Scientist: The target is dynactin subunit 5 from Saccharomycodes ludwigii: MEKGKKKDIDINRAKWIETNNGNRISIEAIIKVPENILIKGRCCFHPNCKILTINDKNDGKHQGNQISMGEVVILAEDCALLCKSDNDSVQNKHIMKLGSFIYIGEGTELSNVLKLHDRIIVGKNCKIPNNCEVGSVVIIQDGIKLPNHYKIPSYSKVVGNHGKGTSGVTEDFVIQQLEPCFYALIENWCMQLYVGVPISIVQNEMGSYGVYV

The starting antibody Fv, numbered sequentially along each chain, is: VH: DVQLQESGPSLVKPSQTLSLTCSVTGDSITYDLSSWIRKFPGNRLEYMGYVFVENVTDYNPSLKSRISITRDTSKNQYYLDLNSVTTEDTATYYCANNSLEYWGQGTLVTVSA VL: DIVLTQSPATLSVTPGNSVSLSCRASQSISNILHWYQQKSHESPRLLIKYANTLESGIPSRFRGRGRGTRFRLSINSVETEDFGMYFCQQSLNERSTFGGGTKLEIK

Modelled complex:
């Protein structure tokens, strides 16, 4: 009676690797200098997302640029986290810190961001540049470009003014207050996105991918 | 500025499904709580439920087997379906944003044979 | 669910006098209680959020206070435009609830 175990899993979908800490990483994710990228666990990196720590050209060594993440950070397709040396740093080194329960939408670029705290939704095609800081429980709508060094307080919604007939990125936005219930809503959604990632049948070969502790 | 507008039938027969549309302008519903509230004769307000991103919903337990709230972000609209209506579902129906700061004008729906 | 009980159900007042409306929660909701006014044939209008924060454009004669389970809305020197229904609403949980309302009417 129990012979028909369901085998409807689509093996031709993007293949995924699960680490010992429960991170689910698409094999098509682009990660440069992985030793400078610190991840607590249960993060999800979708196909063609980019996580790059960019050193001085030609030295081949770690330069101290780092990206760190907490738990349940969801990077959508084609988004980019870029941490590179800039001329504003006295030490010629940058550390990007992301907290927990964060969604980064498709095509969004974080470039030398100082810190994202916890429970954050960043929409599609946003640009969050040098030394921005985002508080806890924040929603940034699609298509927002923040100025450098901008600080978004906790419990904020960033609402863009795209003007008539435009759907592009805008620097014209206002800040609205979020209700306290968004603390749980953002966390719950990030968890749903994490558990919804298909695990490949090939996952049983995890020994080859360094899941040993 | 944010504006919400309800649309749909004003008269529904018992046992049918009540279907309403909320059209939103001035803000995207993509990352917002999209709520439905109704006001009965006698001025009692009832929060019916909400939808949030990717089918995150929560419905008033008194309605949970009959209610569905859905959305279409490409049209910036969200919808109420209330199944198996009775005359006790006669009310003015409002859509409202996540802070309940902006409300639609309301649409009176009468359920009668 | 969190039950909000408003009292009195109806309050008759002469313009110029002051009134106080009560809202009691079945459990503590901290300060996450909001007050709405609804006049005939209009949508509800937010007056006060988080127990005591007056919304922009709302006259200073409106005042909210309370925390936990007991909340009050006061209207100092009631004006003729203030008559109508008043509702409290809690948003501690994602799914809100409303009080039964208090009708403020001319004496």

Colleague: Every structure and binding effect here is computed rather than measured.

Scientist: What happens with heavy-chain V53->L and N98->Y plus light-chain E94->M?

Colleague: The trio is predicted to impair binding severely. Heavy-chain L53 and Y98 add hydrogen bonds to target W189 and the Q177 backbone, respectively, while light-chain M94 keeps target L185 but loses C181. The contacts don't explain so large a drop, and the starting design remains the reference.

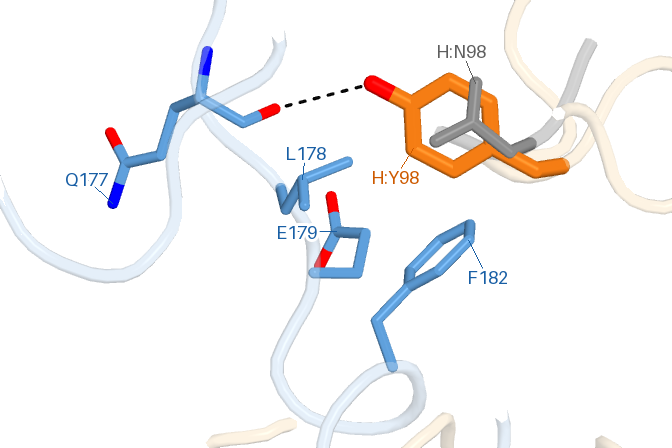
Heavy-chain N98->Y near target Q177, E179 and F182, with the old side chain gray, the new one orange and target residues blue. Here and below, any dashes link polar atoms that lie close in one sampled model; the text counts only contacts that most of the models share.

Scientist: And light-chain S96->F?

Colleague: That is expected to help. The serine has no lasting contact, whereas the phenylalanine rests against target C181, probably covering nonpolar surface that serine cannot reach. Heavy-chain F52 also gains target I139. This becomes the reference.

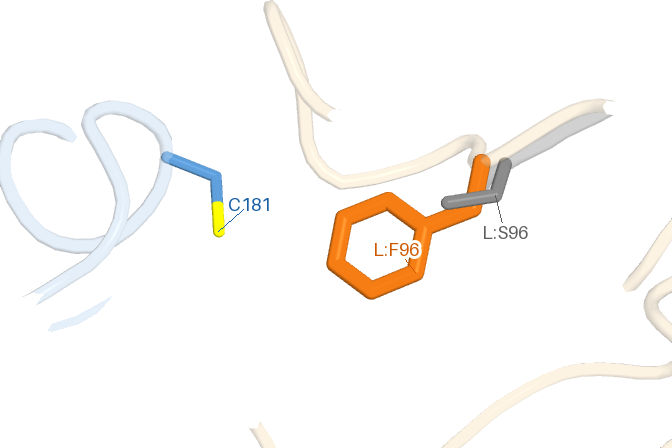
Light-chain S96->F beside target C181.

Scientist: What about heavy-chain V56->L with light-chain I32->L and S91->W?

Colleague: By the model, that variant is less likely to bind. Heavy-chain L56 extends from target W189 to L185 and N188, and light-chain L32 stays on target P180. But light-chain W91 trades serine's hydrogen bond to target E179 for simple contact. Light-chain Y50 also loses its bond to that glutamate, and light-chain E94 leaves target C181. Depriving a carboxylate of partners may be costly, though no replacement is isolated. The reference stays.

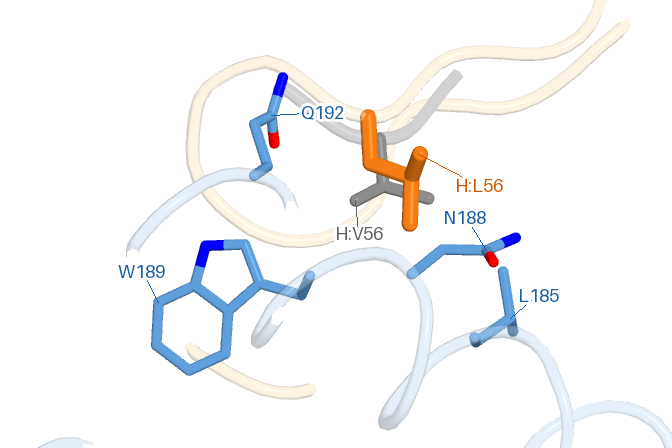
Heavy-chain V56->L with target L185, N188, W189 and Q192.

Scientist: How does heavy-chain F52->T fare?

Colleague: It is expected to hurt badly, so it is dropped. The phenylalanine, in CDR-H2, nestles among target I121, I139, F182 and L185. With threonine, the model cannot place the antibody reliably. A small polar side chain presumably leaves that hydrophobic patch unfilled.

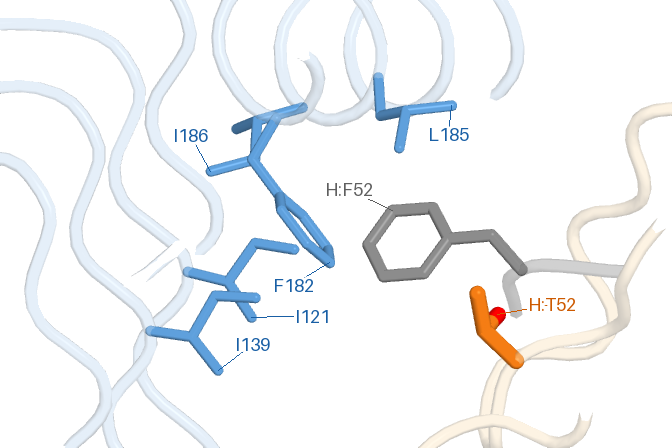
Heavy-chain F52->T laid onto the reference pose, with target I121, I139, F182, L185 and I186.

Scientist: And heavy-chain V56->F?

Colleague: This replacement is predicted to improve binding. Valine reaches only target W189, while the ring spans L185, N188, W189 and Q192 along a helix. Heavy-chain F52 and V53 gain a contact and a backbone hydrogen bond, respectively, with target W189. The wider coverage seems to outweigh losing the heavy-chain F52 contact with target I139 and two hydrogen bonds, heavy-chain D27 to target Q141 and light-chain S91 to target E179. It is the new reference.

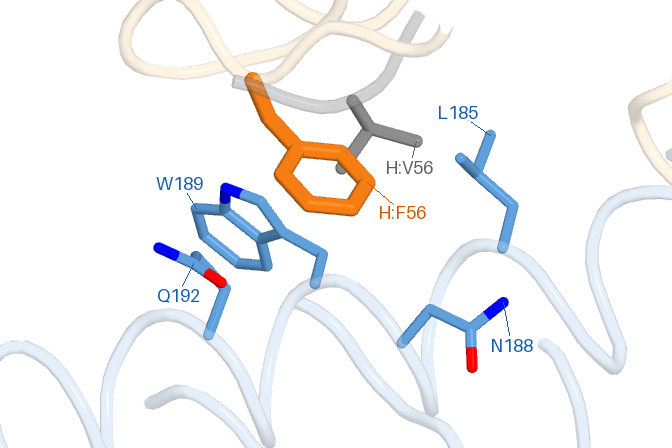
Heavy-chain V56->F with target L185, N188, W189 and Q192.

Scientist: Suppose we combine heavy-chain F56->N and N98->D with light-chain L92->Q?

Colleague: Together they are expected to hurt. Heavy-chain N56 only grazes target W189 and Q192, heavy-chain F52 and V53 lose some of their hold, and light-chain Q92 is as peripheral as the leucine. Heavy-chain D98 gains a salt bridge to target K157 and those two hydrogen bonds return, but losing the ring plausibly matters more. The reference stands.

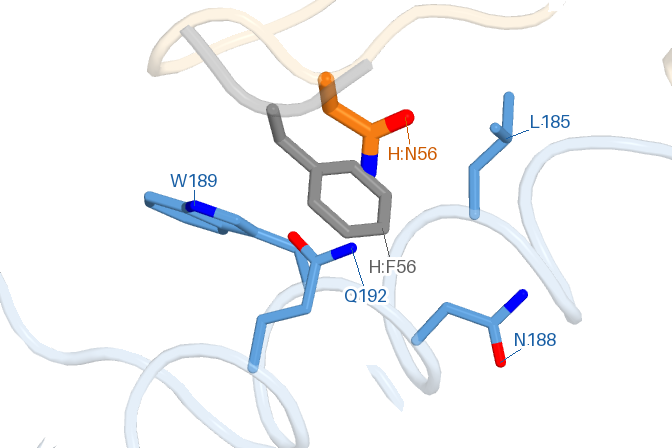
Heavy-chain F56->N with target L185, N188, W189 and Q192.

Scientist: What does heavy-chain N98->D do alone?

Colleague: Predicted binding is about the same. Both side chains lie against target F182, and light-chain K49 gains a salt bridge to target E179 without evident benefit. That suggests the previous drop comes from the other replacements. The reference keeps asparagine.

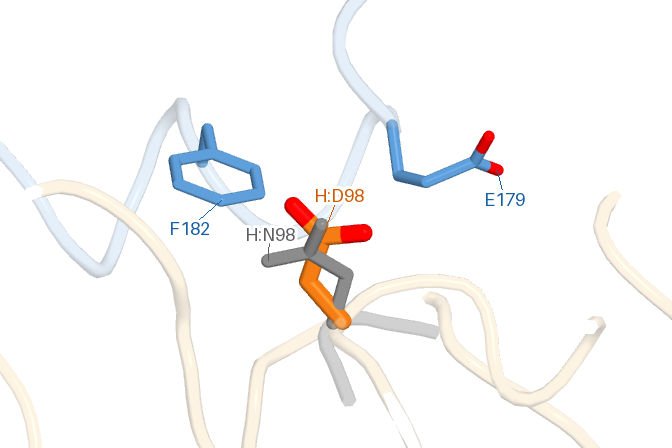
Heavy-chain N98->D near target E179 and F182.

Scientist: What about heavy-chain Y31->Q and F52->P with light-chain F96->I?

Colleague: The model finds this far less likely to bind and gives no trustworthy arrangement. Three rings disappear: heavy-chain Y31, which contacts target I121, I139 and Q141 and hydrogen-bonds to D142; heavy-chain F52, from the hydrophobic patch; and light-chain F96, from target C181. Their shares of the loss cannot be separated, and none of the replacements is kept.

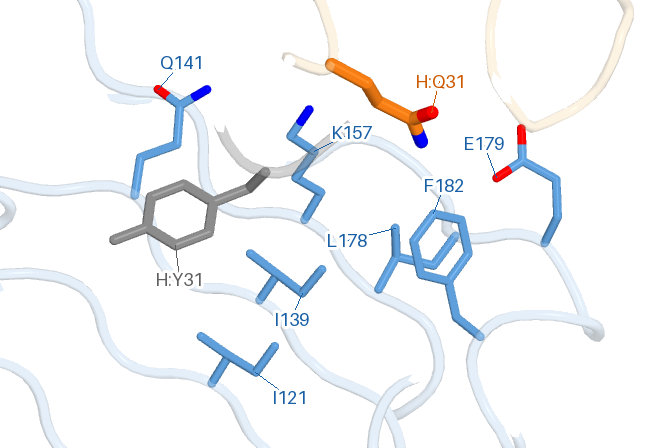
Heavy-chain Y31->Q laid onto the reference pose, with target residues including I121, I139 and Q141.

Scientist: And heavy-chain F52->M?

Colleague: It is predicted to impair binding sharply. Methionine retains target F182 and L185 but loses I121 and W189. Being hydrophobic is apparently insufficient, as a flexible chain lacks the ring's broad face. Phenylalanine stays.

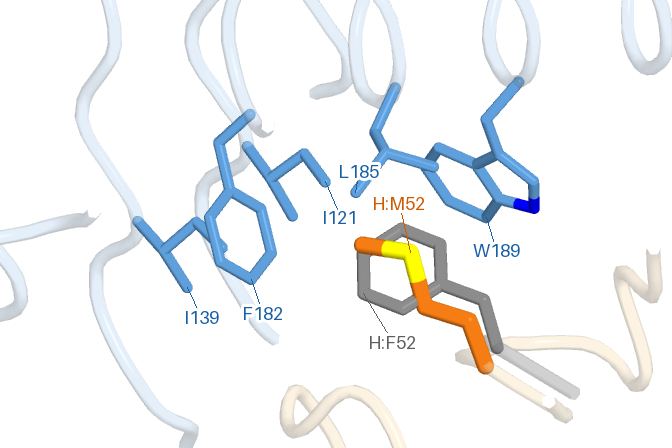
Heavy-chain F52->M with target I121, I139, F182, L185 and W189.

Scientist: How do heavy-chain F52->I, V53->L and S99->R fare together?

Colleague: They are expected to hurt greatly and are discarded. In the reference, heavy-chain V53 adjoins target W189 and heavy-chain S99 meets target E179. The variant has no dependable binding geometry to inspect, though the missing ring at heavy-chain 52 is again a suspect.

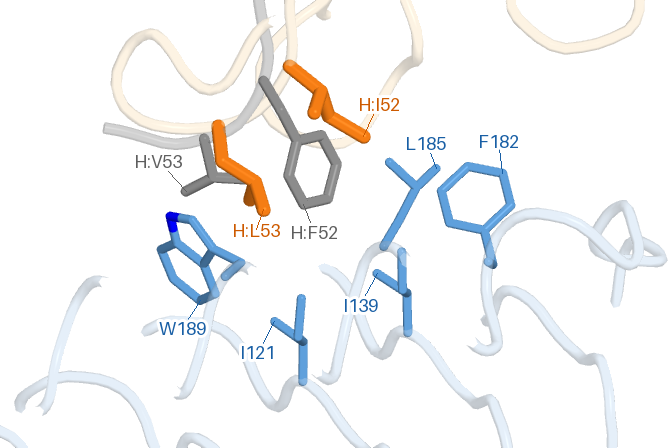
Heavy-chain F52->I and V53->L with target I121, I139, F182, L185 and W189.

Scientist: What about heavy-chain E54->M with light-chain I32->V and E94->P?

Colleague: The combination is more likely to bind, by the model. Heavy-chain E54 only brushes target W189, whereas methionine settles against both W189 and Y103. Light-chain V32 keeps target P180. Light-chain P94 gives up a hydrogen bond to target N188 but adds A184 alongside L185. Nonpolar side chains may suit these surfaces better than glutamates, though credit belongs to the set. All three enter the reference.

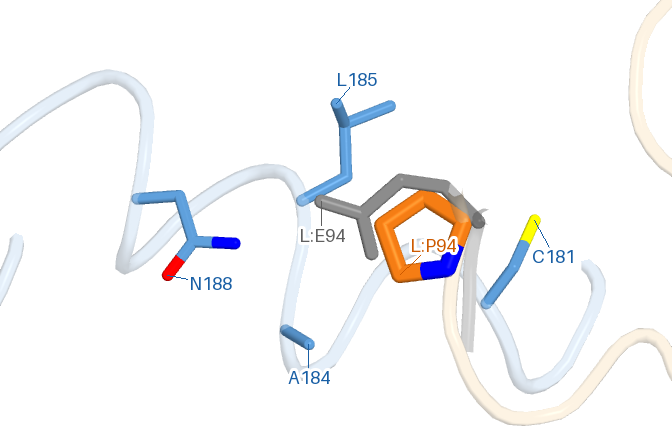
Light-chain E94->P with target C181, A184, L185 and N188.

Scientist: And heavy-chain N98->S?

Colleague: The model sees essentially no change. Serine keeps target F182 and turns the contact with E179 into a hydrogen bond, while heavy-chain D32 loses its salt bridge to target K157. Small polar residues seem interchangeable here, and the reference is unchanged.

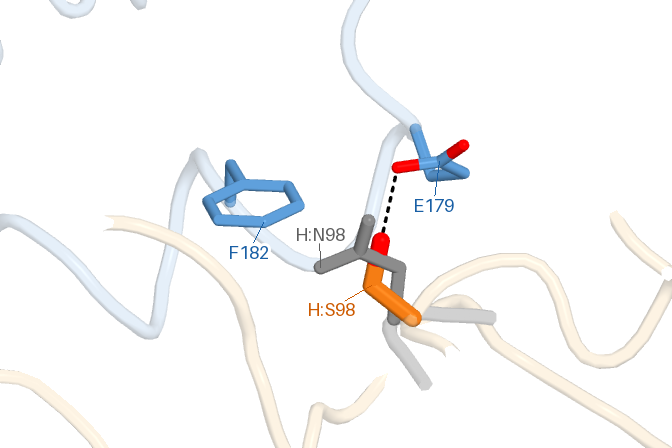
Heavy-chain N98->S near target E179 and F182.

Scientist: What does heavy-chain F52->I do by itself?

Colleague: It is expected to hurt severely. Of the ring's four target partners, only L185 remains. The antibody shifts, and heavy-chain F56 slips off target L185, although light-chain Y50 regains its hydrogen bond to target E179. A branched aliphatic side chain apparently cannot span the patch, so the reference holds.

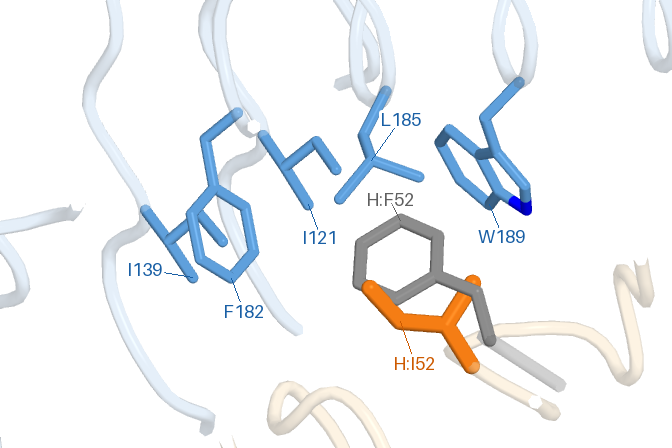
Heavy-chain F52->I with target I121, I139, F182, L185 and W189.

Scientist: And heavy-chain D32->R?

Colleague: Predicted binding hardly moves. The salt bridge to target K157 gives way to two neighboring positive charges, and light-chain P94 loses target A184 and L185. The contacts don't explain this tolerance, though the bridge may simply contribute little. Aspartate is retained.

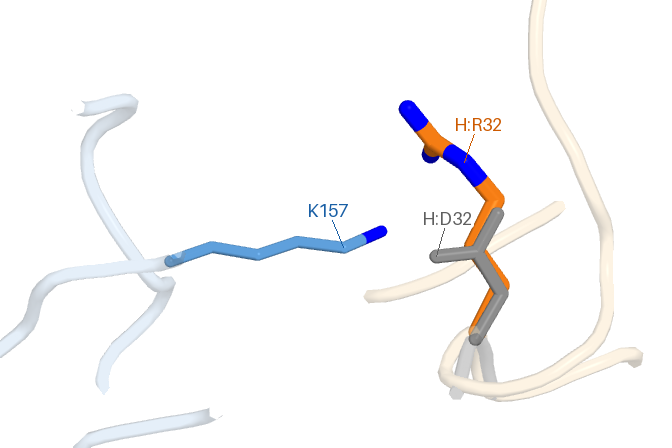
Heavy-chain D32->R beside target K157.

Scientist: Which design comes out best overall?

Colleague: The one carrying heavy-chain E54->M and V56->F with light-chain I32->V, E94->P and S96->F. It is predicted to bind far better than the start, with a confidently modelled interface: VH: DVQLQESGPSLVKPSQTLSLTCSVTGDSITYDLSSWIRKFPGNRLEYMGYVFVMNFTDYNPSLKSRISITRDTSKNQYYLDLNSVTTEDTATYYCANNSLEYWGQGTLVTVSA VL: DIVLTQSPATLSVTPGNSVSLSCRASQSISNVLHWYQQKSHESPRLLIKYANTLESGIPSRFRGRGRGTRFRLSINSVETEDFGMYFCQQSLNPRFTFGGGTKLEIK

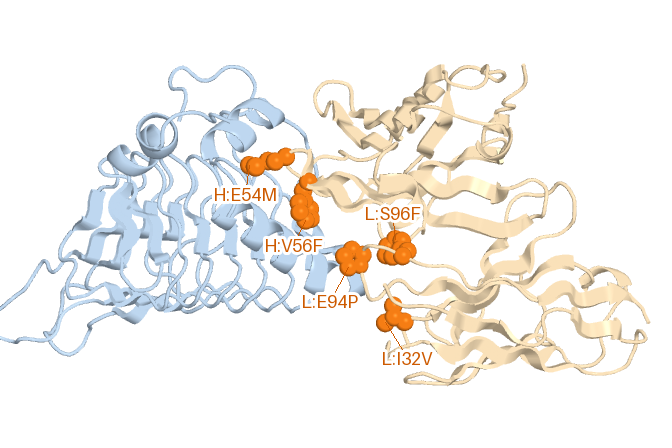
The final complex, with the target pale blue, the binder pale orange and side chains that differ from the start as orange spheres.

Scientist: So what does this target want from a binder?

Colleague: The predictions favor broad nonpolar coverage of the helical face from target C181 to W189. Above all, they favor phenylalanine at heavy-chain 52, bridging target I121, F182, L185 and W189. Phenylalanines at heavy-chain 56 and light-chain 96 each help. Heavy-chain M54 with light-chain V32 and P94 is favored as a set, and heavy-chain Y31 covers the neighboring patch, though it is never tested alone.

They argue against smaller or nonaromatic residues at heavy-chain 52, and more tentatively against asparagine at heavy-chain 56 or displacing the hydrogen-bond partners of target E179. Small polar swaps at heavy-chain 98 and charge reversal at heavy-chain 32 offer no predicted gain.